A tryptophan on one of the target's helices is the landmark of this site, which also takes in neighboring helical surface and loops bearing lysine, glutamine and glycine. The target is a Wolinella succinogenes protein annotated as a monophosphate synthesis protein, possibly just one domain of it, and the binder is a helical minibinder of 71 residues. All structures here are computed, so every effect on binding is a prediction rather than a measurement.

Target sequence: MMQKVVLVPLAKGFEELEAVTIIDVLRRAGARVVVAGLDSTDLVQSQGGIFIRPDSKMELIEPQNIDMIVLPGGWGGTVALASHPLVRSMVEALHKRQKPIGAICAAPYALSEIGVIEGQYTCYPGIQEKIQRGEFVESLVVESDHIFTSQGPATALPFALALVEKLFGKAQRDEVARAMLVSDS

Starting binder: MTFYDYMMRYNPTEEELAVFDDFMERYEEIAEEGDPIEVTLEIMELFDDYEDEPIYPKMMRAWQMYMMIEQ

The starting binder meets the target mainly through its third and fourth helices. Binder W63, M67 and M68 gather around target W75, while binder T40 and Q64 hydrogen-bond to it. Binder I37 and L41 rest on target E113 and V79, respectively. Salt bridges join binder D48 to target K12 and binder R61 to target E16. Each variant is made from the best design so far and compared with it, and all replacements are in the binder.

Predicted affinity for I37W is compromised. The original isoleucine, on the third helix, lies against target E113. With tryptophan in its place, the binder has no reliably modeled position on the target, so new contacts cannot be read. The much larger ring may be hard to accommodate among the side chains that surround it in this design. The replacement is dropped.

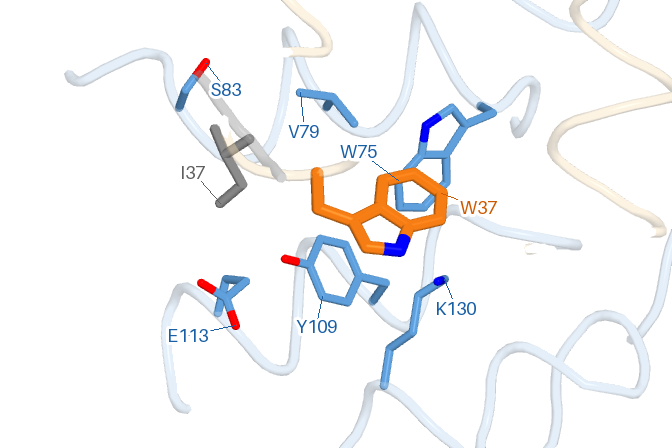
I37W is overlaid on the earlier design's pose, with the old side chain in gray, the new one in orange and target residues, including V79, Y109 and E113, in blue. Only one of the repeated predictions is pictured each time, with dashes for its possible hydrogen bonds; only those that persist from model to model count as bonds in the text.

With L41P, modeled binding to the target drops. Leucine makes a nonpolar contact with target V79 from the third helix, whereas the proline variant cannot be placed with confidence. Proline has less reach and lacks the backbone NH that a helix uses for hydrogen bonding, so it plausibly costs both the contact and some local structure. L41 stays.

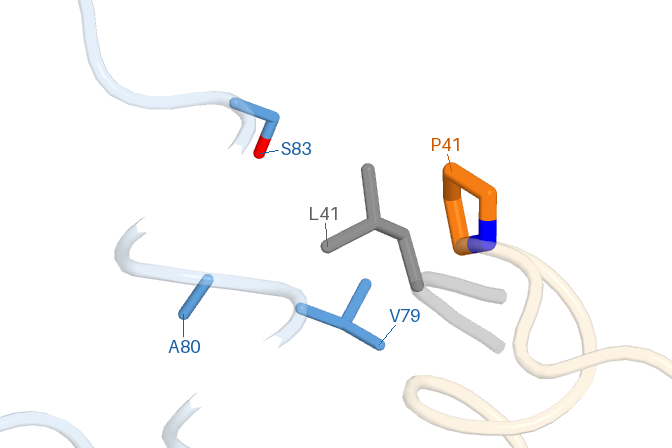
L41P is shown with target V79, A80 and S83.

Q64N outperforms the best design so far by a wide margin in predicted binding. Glutamine at this fourth-helix position touches target Q47 and hydrogen-bonds to the backbone of target W75. Asparagine keeps both interactions and adds a hydrogen bond to Q47, and binder R61 gains one to Q47 as well. The amide is the same but sits on a side chain one methylene shorter, which seems to suit the spacing between these target groups. Q64N is carried forward.

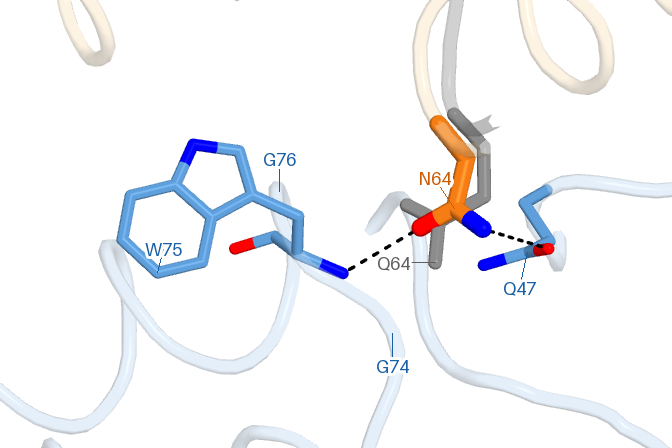
Q64N is shown with target Q47, G74, W75 and G76.

I37W, now made alongside N64, leaves a far weaker binder by prediction. Isoleucine again starts against target E113, and again the tryptophan variant yields no trustworthy arrangement of the complex. The added hydrogen bonds on the fourth helix are apparently not enough to make the large ring acceptable on the third. The design with Q64N alone remains the best so far.

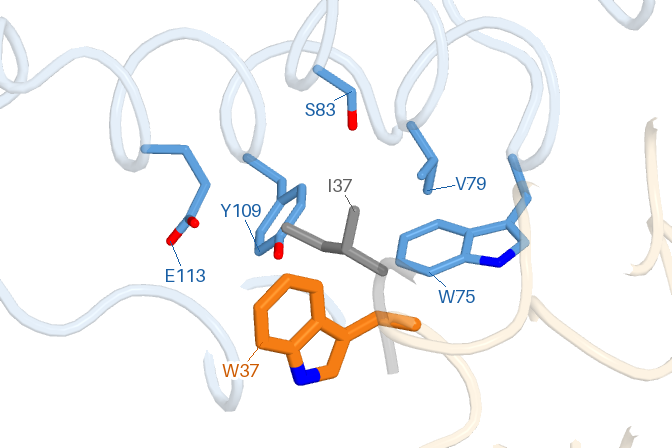
I37W is shown with target W75, V79, S83, Y109 and E113.

Computed affinity for Q71D is essentially unaltered. The binder's terminal glutamine uses its backbone to hydrogen-bond to target K130, while aspartate only grazes target E129. Elsewhere, binder P57 gains contact with target G48, binder M68 trades target A106 for C105, and binder Y56 loses its hydrogen bond to target K12. These small shifts may cancel, or may simply matter little. Q71 is retained.

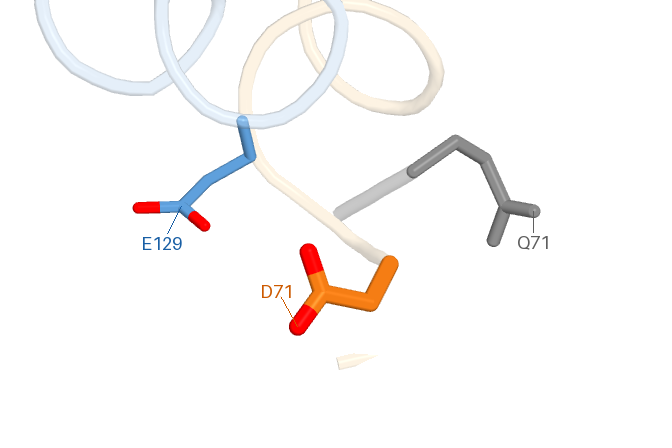
Q71D is shown with target E129.

With I37W/T40V/Y56N, binding rises in the model. Where isoleucine reaches only target E113, W37 spreads over target V79, A82, S83, Y109 and E113 and hydrogen-bonds to Y109. Binder V40 leans on V79 as the threonine does. On the fourth helix, Y56 touches target K12 and Q45 and hydrogen-bonds to K12, whereas the smaller N56 simply hydrogen-bonds to Q45. In addition, binder L41 picks up target A80, binder D48 settles against K12, and binder E51 gives up a salt bridge with K12 while coming to rest on target F51.

Tryptophan offers a broad nonpolar face and a hydrogen-bond donor, which fits this partly polar patch. Yet it lowers predicted binding both times it comes alone, so one or both companions probably let it settle. V40 is about a helical turn away and is a natural candidate, but no variant isolates its role. All three replacements are carried forward.

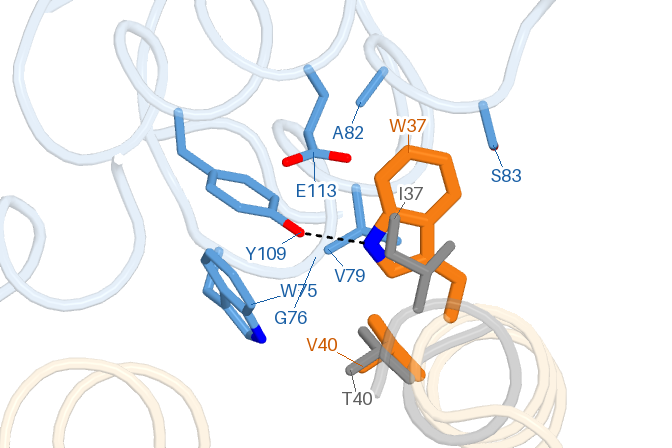
I37W and T40V are shown with target residues including W75, V79, A82, S83, Y109 and E113.

A18E roughly matches the best design so far in predicted binding. The position is on the binder's second helix, and neither alanine nor glutamate makes lasting contact with the target. The added charge presumably lies too far from the interface to count, and it is not kept.

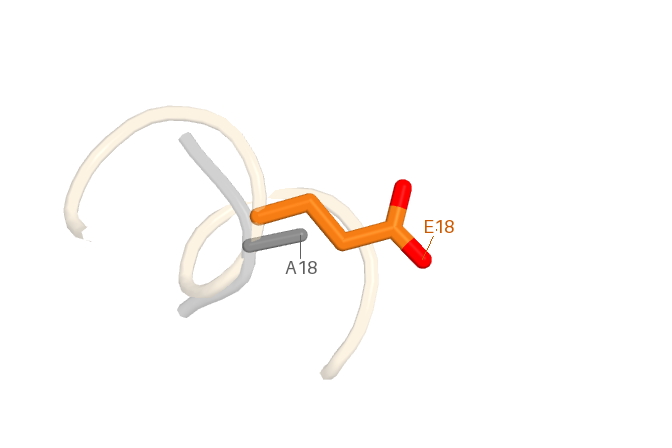
A18E is shown with no target residue near enough to draw.

M67F leaves the design a much weaker binder, as modeled. Both side chains lie against target W75 from the fourth helix, so the contacts alone do not explain the loss. One possibility is that flexible methionine molds itself to the indole in a way that a rigid phenyl ring cannot. Placing one aromatic beside another is no guarantee of a better fit, and M67 stays.

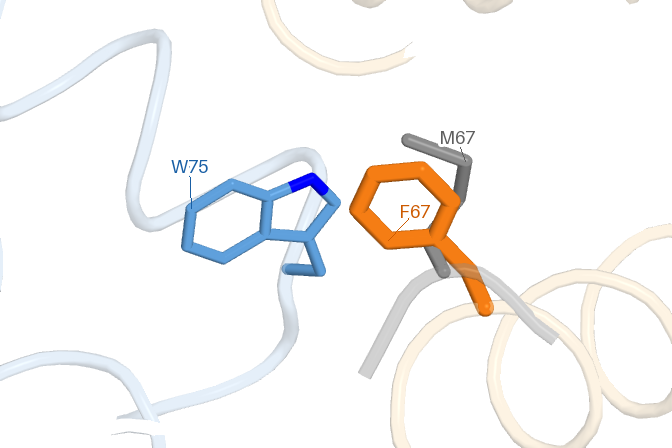
M67F is shown with target W75.

Expected affinity for W63F is severely compromised. The binder's tryptophan, also on the fourth helix, covers target W75 and G76, but phenylalanine holds no consistent contact with the target. Glycine leaves the target backbone open to close approach by a flat ring, and the smaller ring probably cannot span the distance to it. W63 is retained.

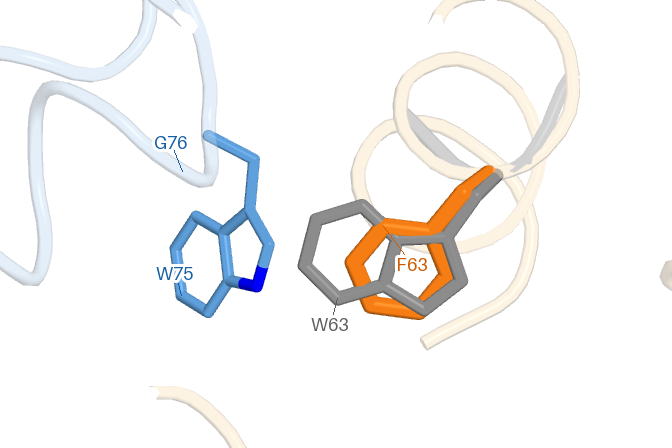
W63F is shown with target W75 and G76.

With M44I/D48Q/M65E, computed binding drops sharply. On the third helix, isoleucine keeps methionine's contacts with target K12 and G76. Glutamine at 48 still touches K12, but offers a neutral hydrogen bond where aspartate forms a salt bridge. On the fourth helix, M65 brushes target Y124, and E65 finds no stable partner. Contacts also disappear between binder E51 and target F51, binder P57 and target G48, and binder M60 and target K12.

Losing the charge pair is a plausible cause, though the branched isoleucine or the new glutamate could also shift how the helices sit. Their effects cannot be separated, and the whole set is dropped.

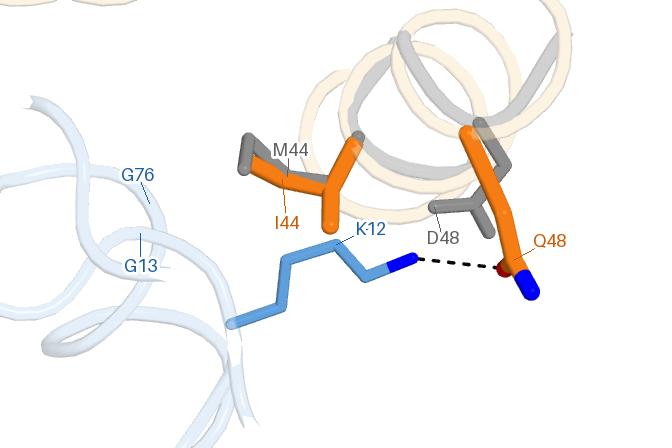
M44I and D48Q are shown with target K12, G13 and G76.

I69N stands about level with the best design so far in the predictions. Near the end of the fourth helix, isoleucine and asparagine each only skim target Y124. Little nonpolar surface seems to be buried here, which would explain why a polar side chain is tolerated. The design keeps I69.

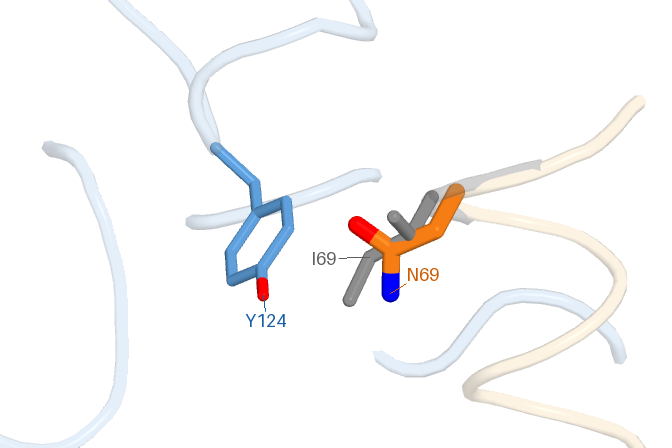
I69N is shown with target Y124.

I55V leaves about as good a binder as before, by prediction. Neither residue at this fourth-helix position engages the target steadily, and valine preserves the branched, nonpolar character of isoleucine with one carbon fewer. The replacement is not adopted.

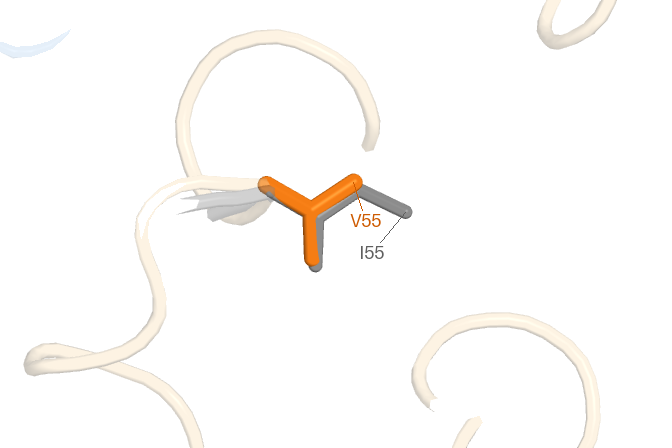
I55V is shown without target residues, as none lies close enough.

Modeled affinity for P36S is improved. The position is in the loop just before binder W37, and neither proline nor serine has a persistent contact with the target, so the contacts offer no explanation. Releasing proline's constraint on the backbone might help the start of the third helix settle, but that is conjecture. P36S is carried forward.

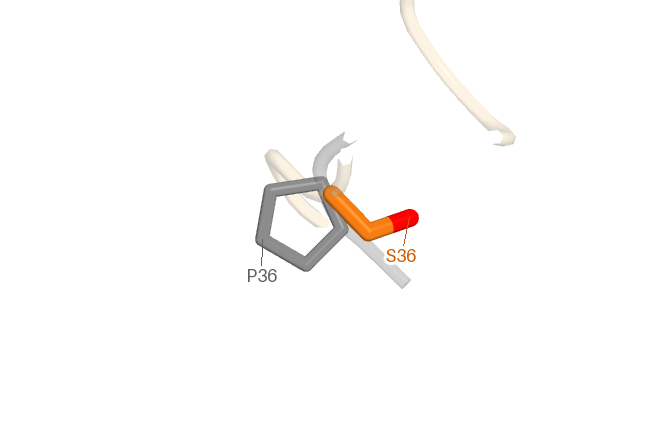
P36S is shown with no target residue in drawing range.

With D35Y/W37I/E53D, predicted binding falls. Binder positions 35 and 53 are in loops and have no regular target partner before or after. Isoleucine at 37 touches only target V79, giving up the tryptophan's contacts with target A82, S83, Y109 and E113 and its hydrogen bond to Y109. The shrunken patch is the likeliest cause, although the loop replacements may contribute. None is kept.

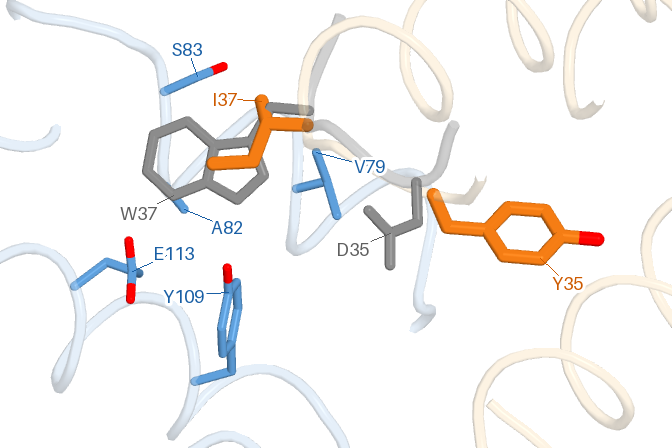
W37I and D35Y are shown with target V79, A82, S83, Y109 and E113.

F47Y falls far short of the best design so far in computed binding. The binder's phenylalanine, on the third helix, makes only glancing contact with target K12, yet the tyrosine variant has no dependable placement on the target. So faint a contact does not account for the loss. The added hydroxyl may instead disturb the binder's own packing, or be buried without a partner. F47 stays.

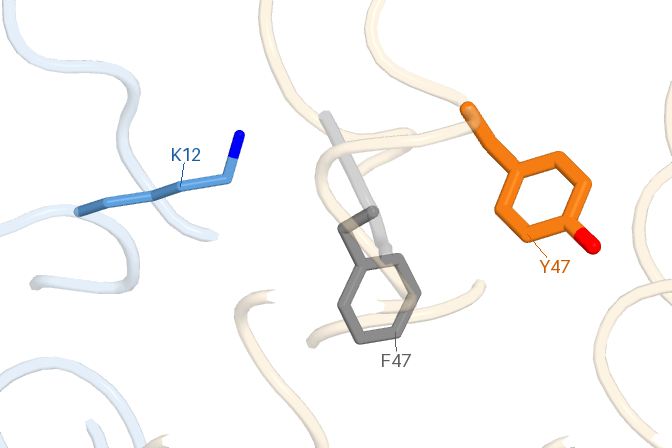
F47Y is overlaid on the earlier design's pose, beside target K12.

W37I/K58E/I69N leaves a binder predicted to be much weaker. Isoleucine again reduces the broad contact at 37 to target V79 alone. Position 58, on the fourth helix, has no steady target partner with either charge. N69 now hydrogen-bonds to target Y124, which I69 only brushes, and binder R61 gains a backbone-to-backbone hydrogen bond with target Q47. Against that, binder D48, E51 and P57 lose their packing against target K12, F51 and G48, respectively.

The new hydrogen bonds apparently do not repay the lost packing. I69N alone is about neutral in an earlier design, which points toward W37I, the charge reversal or the combination without settling the matter. The set is dropped.

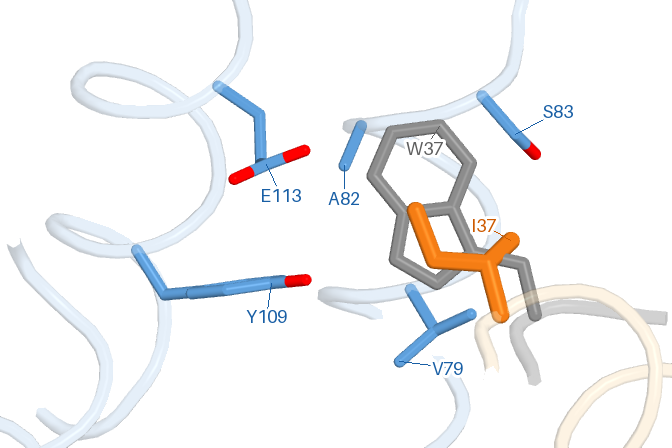
W37I is shown with target V79, A82, S83, Y109 and E113.

The best design overall carries P36S/I37W/T40V/Y56N/Q64N. It is predicted to bind far better than the starting binder, and its interface is modeled with confidence.

Final binder: MTFYDYMMRYNPTEEELAVFDDFMERYEEIAEEGDSWEVVLEIMELFDDYEDEPINPKMMRAWNMYMMIEQ

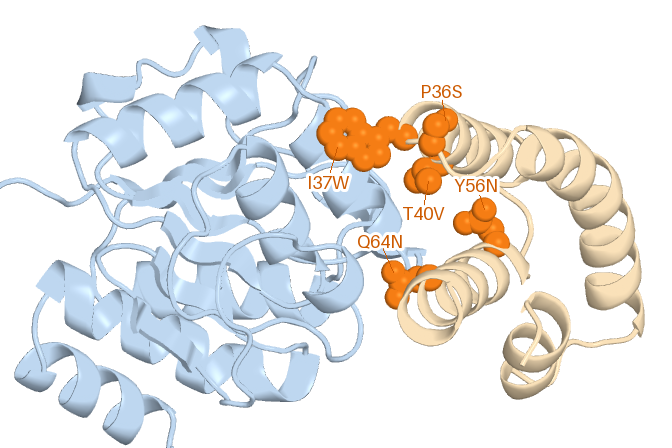
The whole final complex is shown with the target in pale blue, the binder in pale orange and the side chains that differ from the start as orange spheres.

The predictions favor a binder that surrounds target W75 with large, well-fitted nonpolar side chains: tryptophan at 63 and flexible methionine at 67, with M68 reaching on toward target Y124 and I127. Beside them, a short amide at 64 links target Q47 to the W75 backbone and gives the clearest predicted gain from a single replacement. On the helical patch around target V79 and Y109, they favor leucine at 41 and tryptophan at 37, the latter only in designs that also carry V40 and N56. Serine is preferred to proline at 36, for no reason visible in the contacts.

Along the target's polar loops, the favored design keeps complementary charges, with binder D48 facing target K12 and binder R61 facing target E15 and E16, though neither is tested alone. Binder M44 and M60 lie against K12. The single replacements at binder positions 18, 55, 69 and 71 make little predicted difference. The predictions argue against phenylalanine at 63 or 67, proline at 41, tyrosine at 47, tryptophan at 37 on its own, and sets of replacements that remove the D48 salt bridge or shrink W37 once it is seated.